# Editing an antibody against a PRC-barrel domain protein

Target sequence: MSTDNNVDFADVIKKEARGINDADLGEVQEVRQDNVITKTGVVDKEVYSIPKNLVEKYEGHNLWFRVTKEEAENLYKVKD

Starting antibody Fv: VH: QVQLQESGPGLVKPSQTLSLTCSFSGFSLSTSGTLSGWIRQPSGKGLEWLAYILSDGSTSYNPSLKSRLTISKDTSKNQVSLKITSVTAADTAVYFCARQESKSPQYWGQGTLVTVSS VL: DIQMTQSTSSLSASVGDRVTITCRASQRIFKSLAWYQQKPGKAVKLLIYYADELKSGVPSRFSGSGSGTDYTLTISSLQQEDFATYFCQQDLEYPWTFGQGTKLEIK

The two are predicted to dock like this:
């Protein structure tokens, strides 16, 4: 049984997005119906669109994803 | 050099479980930053993503079908498998495996036809 | 889900013609769009990704353009081997959805 959305997605805007091995996936910018949009810092700005079903947990100030940094860059990157 | 080959039953009766296997050569399923998965095409219709599996074993399923789908991998055999339970005639399609190393699947198998019929 | 619409299901053209195939997304997809070529009995072939980037090995007569919700695939001078079905796909939001396809038939 998959637990859908134990995460309060209304609360995650501007929280830290973290991946596998504590990867920095940036900050949550937008929550879409099925994806979370994140954006990394000011110098090397990257935008990712990551499926909600890859969220592992929401704890404190962090939204954790079952995604490596390399997966985000290769599979989920949004071109501006 | 990269090759994908689907293997499937050809014919499956309604209510049974459809099992598919994709054998990969020319790369390892353990390569980080990539995914492998399954796409199908019913006769005369469009393509539909079913499921994919990441190198770390994380899975993602098409929500419209996810209760009936199981994707798994066997890295020692370099294979990815898909099961679809409780099949009906609507599951009749050509089934493709695919591998994605960037933002779109670059490698596809030739497809295997599965017909669901009494 | 983001719906992808190819308004033309089939198109007839002659060798040497310039052909344009269109694809519309139900919402903005920020150039997260790919084009594929499908021929019977053959593996599906990726042509274009990120809306306008040509995959290595694809002939330069193929090009893509567009932004927002409206995207096009252009074949600048149609060849005999381009007779196929062409699909667009959005890859912004999973499930990554496809257009229904445009079958290109040679007169």
């Amino acid at each position: 049984m998959s637990t859908d959305n134990n995460v309060d997605f209304a609360d995650v805007i501007k929280k830290e997005a973290r991946g596998i091995n504590d990867a920095d996936l940036g900050e949550v910018q937008e929550v879409r119906q099925d994806n979370v949009i994140t954006k990394t810092g000011v110098v090397d700005k990257e935008v990712y669109s990551i499926p909600k079903n890859l969220v592992e947990k929401y704890e404190g100030h962090n939204l954790w994803f079952r995604v490596t940094k390399e997966e985000a860059e290769n599979l989920y990157k949004v071109k501006d | 050099q990269v090759q994908l080959q689907e293997s499937g039953p050809g014919l499956v009766k309604p209510s049974q479980t459809l099992s598919l296997t994709c054998s990969f050569s020319g790369f390892s399923l353990s390569t980080s930053g990539t995914l492998s998965g399954w796409i199908r095409q019913p006769s005369g219709k469009g393509l539909e993503w079913l499921a994919y599996i990441l190198s770390d074993g994380s899975t993602s399923y098409n929500p419209s079908l996810k209760s009936r789908l199981t994707i798994s991998k066997d890295t020692s055999k370099n294979q990815v498998s898909l099961k679809i339970t409780s099949v009906t005639a609507a599951d009749t399609a050509v089934y493709f495996c695919a591998r994605q190393e960037s933002k779109s699947p670059q490698y596809w198998g030739q497809g295997t036809l599965v017909t669901v019929s009494s | 889900d983001i719906q992808m619409t190819q308004s033309t299901s089939s198109l007839s053209a002659s060798v040497g013609d310039r052909v344009t195939i269109t694809c519309r997304a139900s919402q903005r997809i920020f150039k997260s769009l790919a084009w594929y070529q499908q021929k019977p009995g053959k593996a599906v072939k990726l042509l274009i990704y990120y809306a306008d980037e040509l995959k290595s090995g694809v002939p330069s007569r193929f090009s893509g353009s567009g932004s927002g919700t409206d995207y096009t695939l252009t074949i600048s001078s149609l060849q005999q081997e381009d007779f196929a079905t062409y699909f667009c796909q959005q890859d912004l939001e999973y499930p990554w959805t496809f257009g229904q396809g445009t079958k290109l038939e040679i007169k």

The target is a PRC-barrel domain protein from Nitrososphaeria. Binder residues are labelled HC (heavy chain) or LC (light chain), and numbering runs sequentially along each chain shown.

At the starting site, the HC loops meet helical target residues, including E70, E71, N74, L75 and Y76. The LC meets target N35 and S49 on strands, and R32, V78 and K79 in loops.

Structures and outcomes alike are computed, not measured: each effect comes from comparing predicted interfaces. Every step edits the parent sequence, meaning the best design so far.

## 1. HC S58G and HC K103Y

Please excuse the basic question, but what do HC S58G and K103Y do to predicted affinity? They reduce it sharply, and both are dropped.

HC S58 only grazes target L54 and R66, whereas HC K103 hydrogen-bonds to the backbone of target N74 and K77 and rests against L75 through K77. The variant cannot be placed reliably. A broad ring may fit poorly where a flexible lysine lay, though neither edit is tested alone.

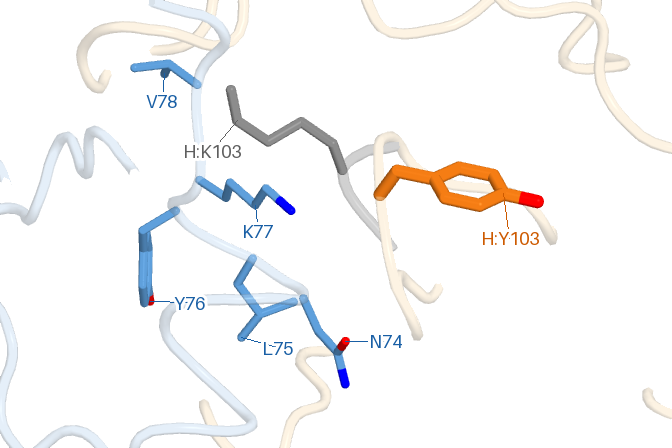
HC K103Y, with the old side chain gray, the new one orange and target N74 through V78 blue. Each close-up shows one of several predicted models, with close polar atoms joined by dashes; the text follows the consensus of the predictions, so the two can differ.

## 2. HC S32R, LC E93Y and LC Y94S

Would you expect HC S32R with LC E93Y and Y94S to loosen the modelled hold? Yes, it loosens, so the parent sequence stays.

In the parent, HC S32 hydrogen-bonds to target E70, LC E93 forms a salt bridge with target R32, and LC Y94 makes only light contact. Giving up those polar pairings may contribute, but the variant has no dependable structure to confirm it.

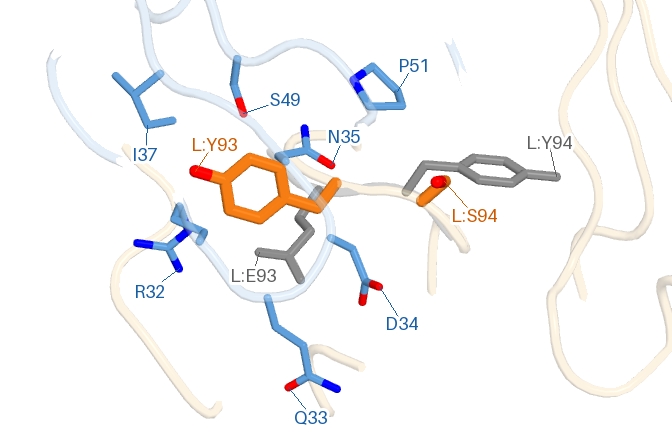
LC E93Y and Y94S overlaid on the parent's pose, near target R32, N35 and P51.

## 3. LC F30L, LC K31D and LC K55Q

Do LC F30L, K31D and K55Q compromise recognition of the target? No, predicted recognition improves, and all three carry forward.

LC F30 only brushes target V78 and K79, while leucine settles against V78, a natural pairing of aliphatic side chains. LC positions 31 and 55 have no consistent contact before or after. Target R32 gains contacts with LC R28 and L92, although HC K103 leaves target Y76. Better packing may help, but so may removing two positive charges.

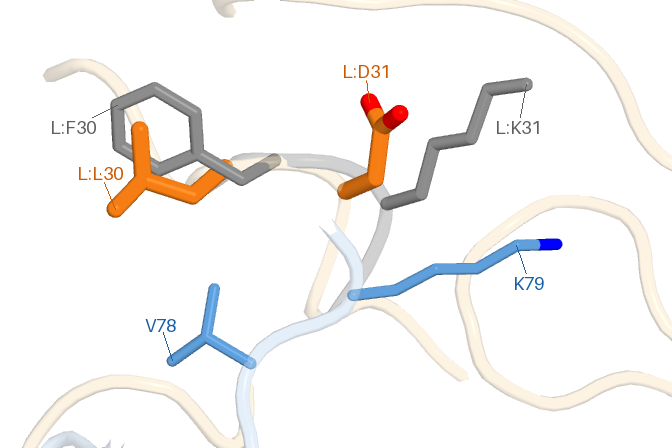
LC F30L and K31D with target V78 and K79.

## 4. HC T34K and HC Y61F

With HC T34K and Y61F, does the binder become less sticky toward the target? No, it is predicted to be about equally sticky, and the parent sequence stays.

HC position 34 trades a glancing contact with target L75 for one with N74, and HC position 61 loses its faint touch on target N53. Both seem peripheral here.

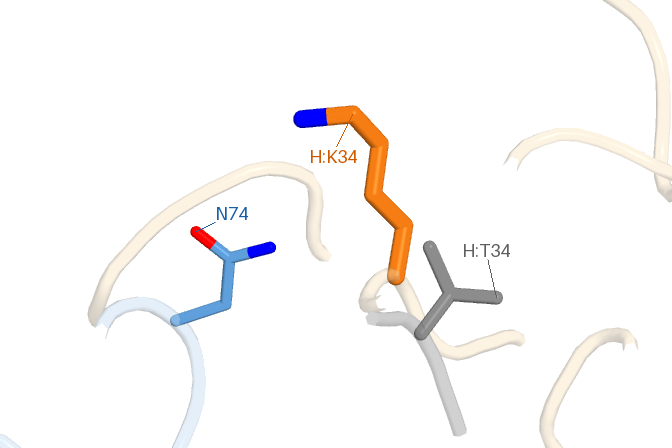
HC T34K beside target N74.

## 5. HC S60N and LC Y94L

What do HC S60N and LC Y94L do to computed affinity? They leave it about the same, and neither is kept.

HC N60 hydrogen-bonds to target N53, which the serine only skims in this parent. LC L94 keeps a backbone hydrogen bond to target N35 and adds packing against P51. Meanwhile, HC Y52 and LC W96 lose their contacts with target Y76, so gains and losses may cancel.

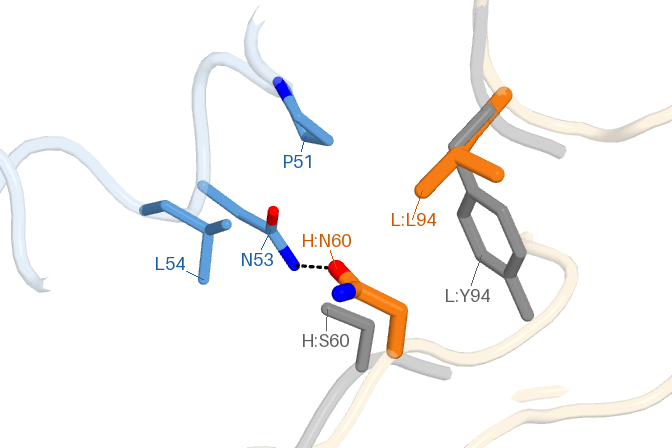
LC Y94L and HC S60N with target P51, N53 and L54.

## 6. HC L35R, LC L92Y and LC E93S

Would you expect HC L35R with LC L92Y and E93S to loosen the hold? Yes, the predicted hold loosens greatly, and the edits are discarded.

In the parent, HC L35 lies against target L75, LC L92 against target R32 and S49, and LC E93 pairs with the charge of R32. No trustworthy arrangement emerges for the variant. Arginine plausibly makes a poor neighbour for a nonpolar leucine, but any of the three edits could contribute.

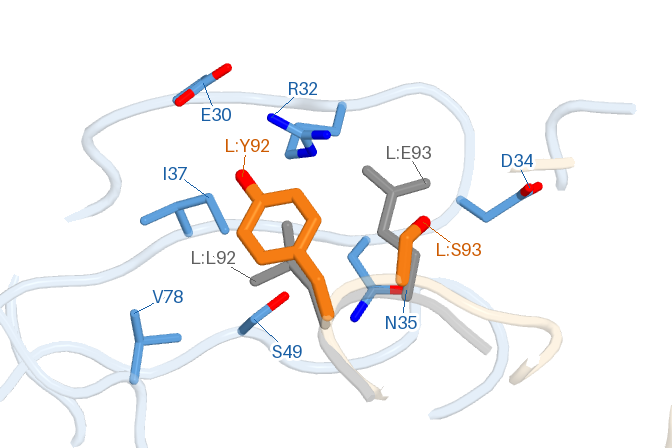
LC L92Y and E93S overlaid on the parent's pose, near target R32, N35, I37 and S49.

## 7. HC L54S, HC K103P and LC E93S

Do HC L54S, HC K103P and LC E93S compromise recognition? No, modelled recognition is essentially unaffected, and the parent sequence stays.

HC S54 scarcely reaches target E71, where leucine packed. HC P103 loses the lysine's hydrogen bonds to target N74 and K77. LC S93 exchanges the salt bridge to target R32 for a hydrogen bond to N35. The contacts do not explain why these losses cost so little.

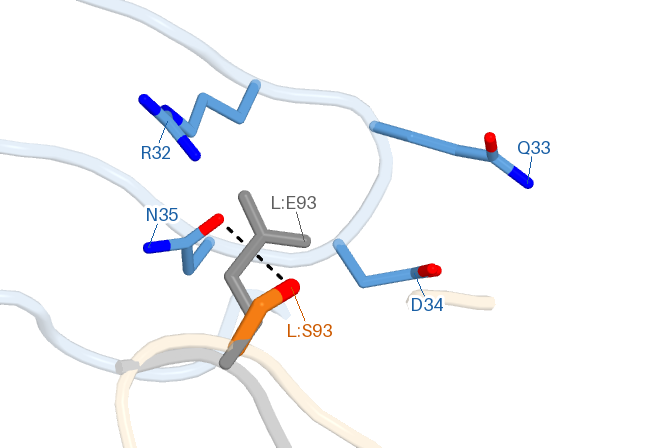
LC E93S with target R32 through N35.

## 8. HC G33M and HC K103E

If you can, please tell me: do HC G33M and K103E make the binder less sticky? Yes, it is predicted to be less sticky, so both are dropped.

Both original residues hydrogen-bond through their backbones to target N74. The variant's placement is uncertain. Methionine may crowd the glycine's spot, and glutamate may be unwelcome near a helix already rich in acids.

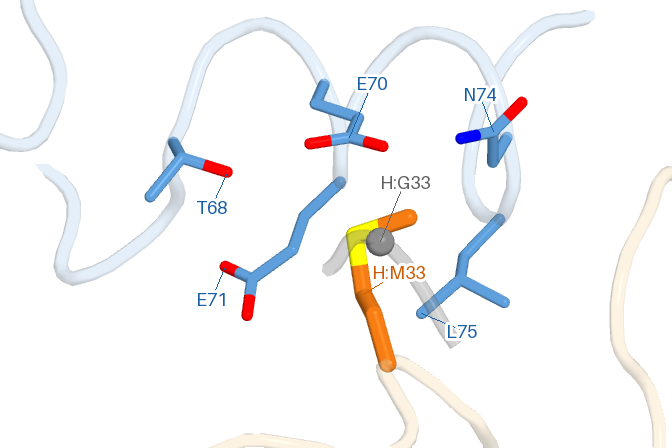
HC G33M with target E70, E71, N74 and L75.

## 9. HC Y61A and LC E93Y

What do HC Y61A and LC E93Y do to predicted affinity? They reduce it greatly, and the parent sequence stays.

HC Y61 hardly meets target N53, while LC E93 bridges to target R32 and leans on N35. The variant yields no reliable complex. Both variants containing LC E93Y fare poorly, whereas serine is tolerated in step 7, suggesting that bulk matters more than the lost charge.

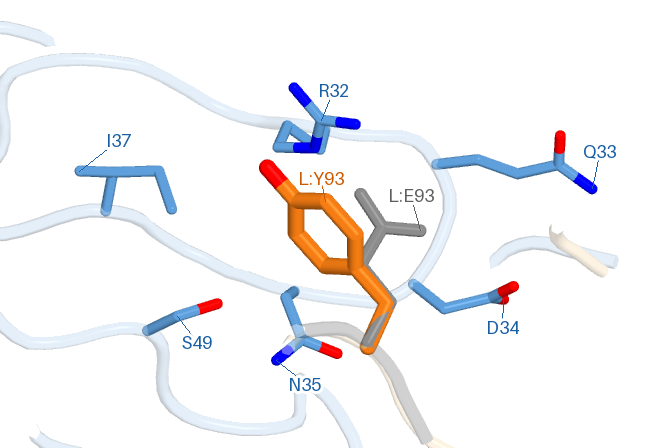
LC E93Y overlaid on the parent's pose, near target R32, D34 and N35.

## 10. HC S60Y and HC K103P

Would you expect HC S60Y and K103P to loosen the hold? No, the computed hold is about unchanged, and neither is kept.

HC position 60 touches target N53 lightly either way. Proline again gives up the hydrogen bonds to target N74 and K77, so these appear dispensable.

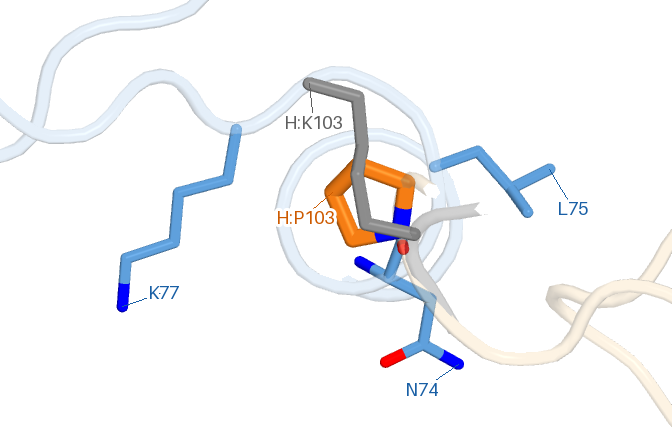
HC K103P with target N74, L75 and K77.

## 11. LC L92F and LC Y94D

Do LC L92F and Y94D compromise recognition? No, predicted recognition improves greatly, and both join the parent sequence.

LC F92 keeps the backbone hydrogen bonds to target N35 and S49 and extends its packing from R32 and S49 to I37 and V78. The larger ring plausibly fills this partly hydrophobic patch better. LC D94 rests against target P51, in place of the tyrosine's backbone bond to N35.

Elsewhere, HC S55 and D56 gain hydrogen bonds to target E71, while LC E93 loses its salt bridge. The credit belongs to the pair of edits.

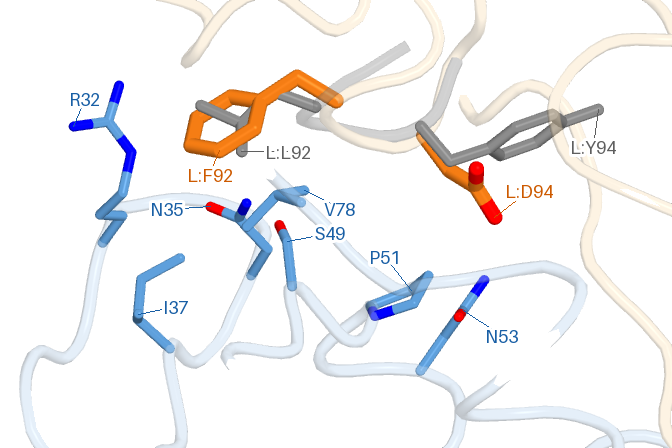
LC L92F and Y94D with target R32, I37, S49, P51 and V78.

## 12. HC K103Y and LC R28Q

With HC K103Y and LC R28Q, does the binder become less sticky? Yes, much less sticky in the prediction, so both are discarded.

LC R28Q removes a positive charge near target R32, which should ease repulsion, yet the variant finds no convincing placement. Suspicion falls on HC K103Y, shared with step 1. Since proline can forgo the lysine's hydrogen bonds, tyrosine's size is the likelier problem.

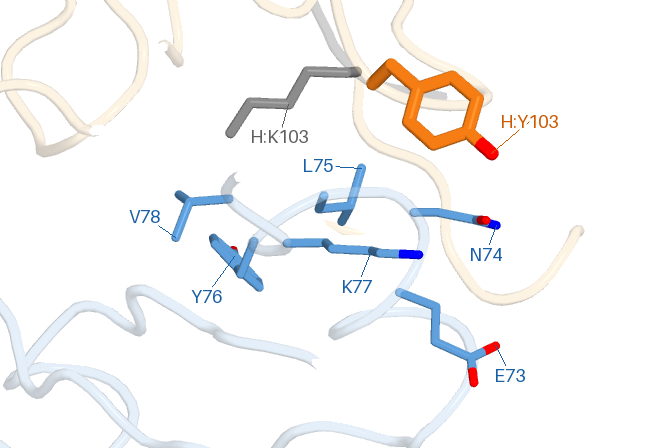
HC K103Y with target E73 through V78.

## 13. HC E101Q and LC W96Y

What do HC E101Q and LC W96Y do to modelled affinity? They raise it, and both carry forward.

HC Q101 brushes target N74, as the glutamate did, and also L75. LC Y96 lightly meets target P51 and Y76, where tryptophan had no consistent contact. HC K103 gains packing against target L75 and Y76 but loses its bond to K77. The benefit may be indirect, with one less charge and a smaller ring letting neighbours settle.

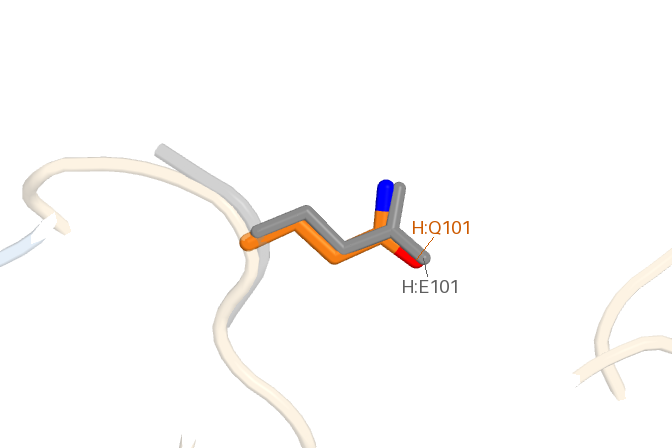
HC E101Q, with no target residue close enough to draw.

## 14. HC L54Y and HC D56K

Would you expect HC L54Y and D56K to loosen the hold? Yes, the predicted hold loosens greatly, and the parent sequence stays.

Lysine looks like a good partner for target E71. Yet HC D56, despite its like charge, packs against target I20 and E71 and makes a backbone hydrogen bond to E71, while lysine merely grazes both. HC Y54 keeps contact with target L54 but shifts from E71 to Y76, which loses its hydrogen bond to HC Y52. Fit seems to outweigh charge matching here.

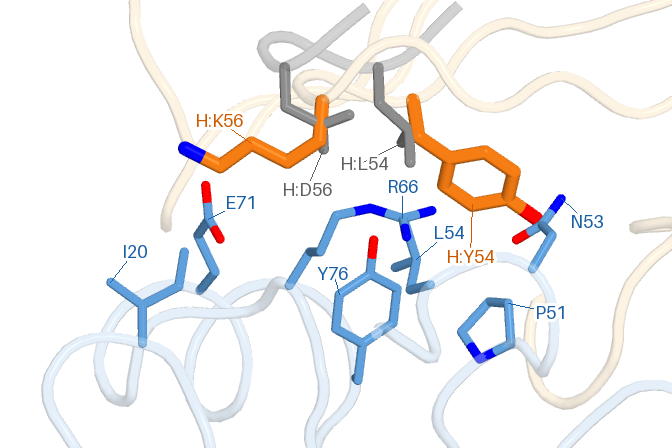
HC L54Y and D56K, with the old binder overlaid on the new pose, near target I20, L54, E71 and Y76.

## 15. HC G33P and HC L35R

Do HC G33P and L35R compromise recognition? Yes, computed recognition is compromised, and neither is kept.

HC P33 presses against target E70, E71 and N74 but lacks glycine's backbone hydrogen bond to N74. HC R35 abandons the leucine's packing against target L75 and only skims Y76. Hydrogen bonds from HC S32 and Y52 also disappear, so the proline's added contact apparently cannot compensate.

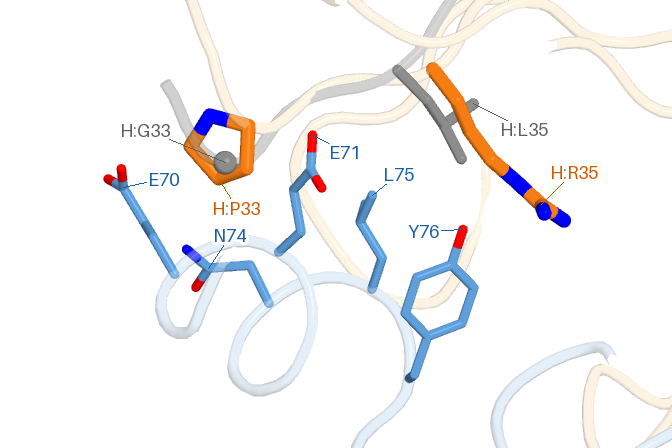
HC G33P and L35R with target E70, E71, N74, L75 and Y76.

## 16. HC Y52W and HC Y61N

With HC Y52W and Y61N, does the binder become less sticky? Yes, it is predicted to be far less sticky, and both are dropped.

HC W52 lies against target L54 and loses the tyrosine's hydrogen bond to Y76. HC N61 loses a faint contact with target N53, and HC D56 loses its packing and bond with target E71. The Y76 bond vanishes at little cost in steps 5 and 7, so displacement by the larger ring may matter more.

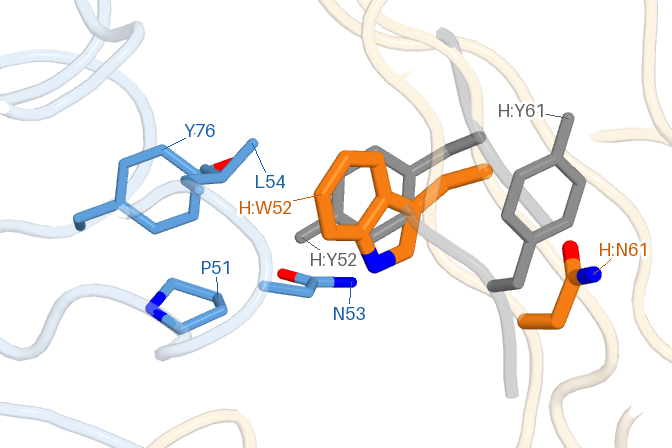
HC Y52W and Y61N with target P51, N53, L54 and Y76.

## What this target wants from a binder

The best design combines LC F30L, K31D, K55Q, L92F, Y94D and W96Y with HC E101Q. It is predicted to bind far better than the start, with a confidently modelled interface.

Final sequence: VH: QVQLQESGPGLVKPSQTLSLTCSFSGFSLSTSGTLSGWIRQPSGKGLEWLAYILSDGSTSYNPSLKSRLTISKDTSKNQVSLKITSVTAADTAVYFCARQQSKSPQYWGQGTLVTVSS VL: DIQMTQSTSSLSASVGDRVTITCRASQRILDSLAWYQQKPGKAVKLLIYYADELQSGVPSRFSGSGSGTDYTLTISSLQQEDFATYFCQQDFEDPYTFGQGTKLEIK

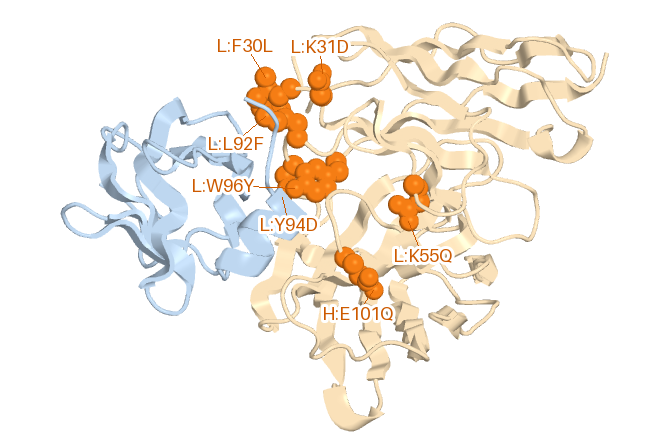
The final complex, with the target pale blue, the binder pale orange and side chains that differ from the start as orange spheres.

On the LC, the predictions favor phenylalanine at 92 against target R32, I37, S49 and V78, together with aspartate at 94, which in the final model hydrogen-bonds to target N35 and N53. In that model, LC E93 and E53 form salt bridges with target R32 and K79, respectively. Leucine at LC 30, tyrosine at LC 96 and neutral glutamine at HC 101 are favored within their groups of edits.

On the HC, they favor keeping the fit around the target's helical residues: small S32 and G33 at target E70 and N74, nonpolar L35 at target L75, Y52 at target Y76, and L54, S55 and D56 around target E71.

They disfavor tyrosine at HC 103 or LC 93 and arginine at HC 35, each present in two poorer variants. Larger rings at HC 52 or 54 and lysine at HC 56 also look risky. Every edit comes with companions, so these individual preferences remain inferences.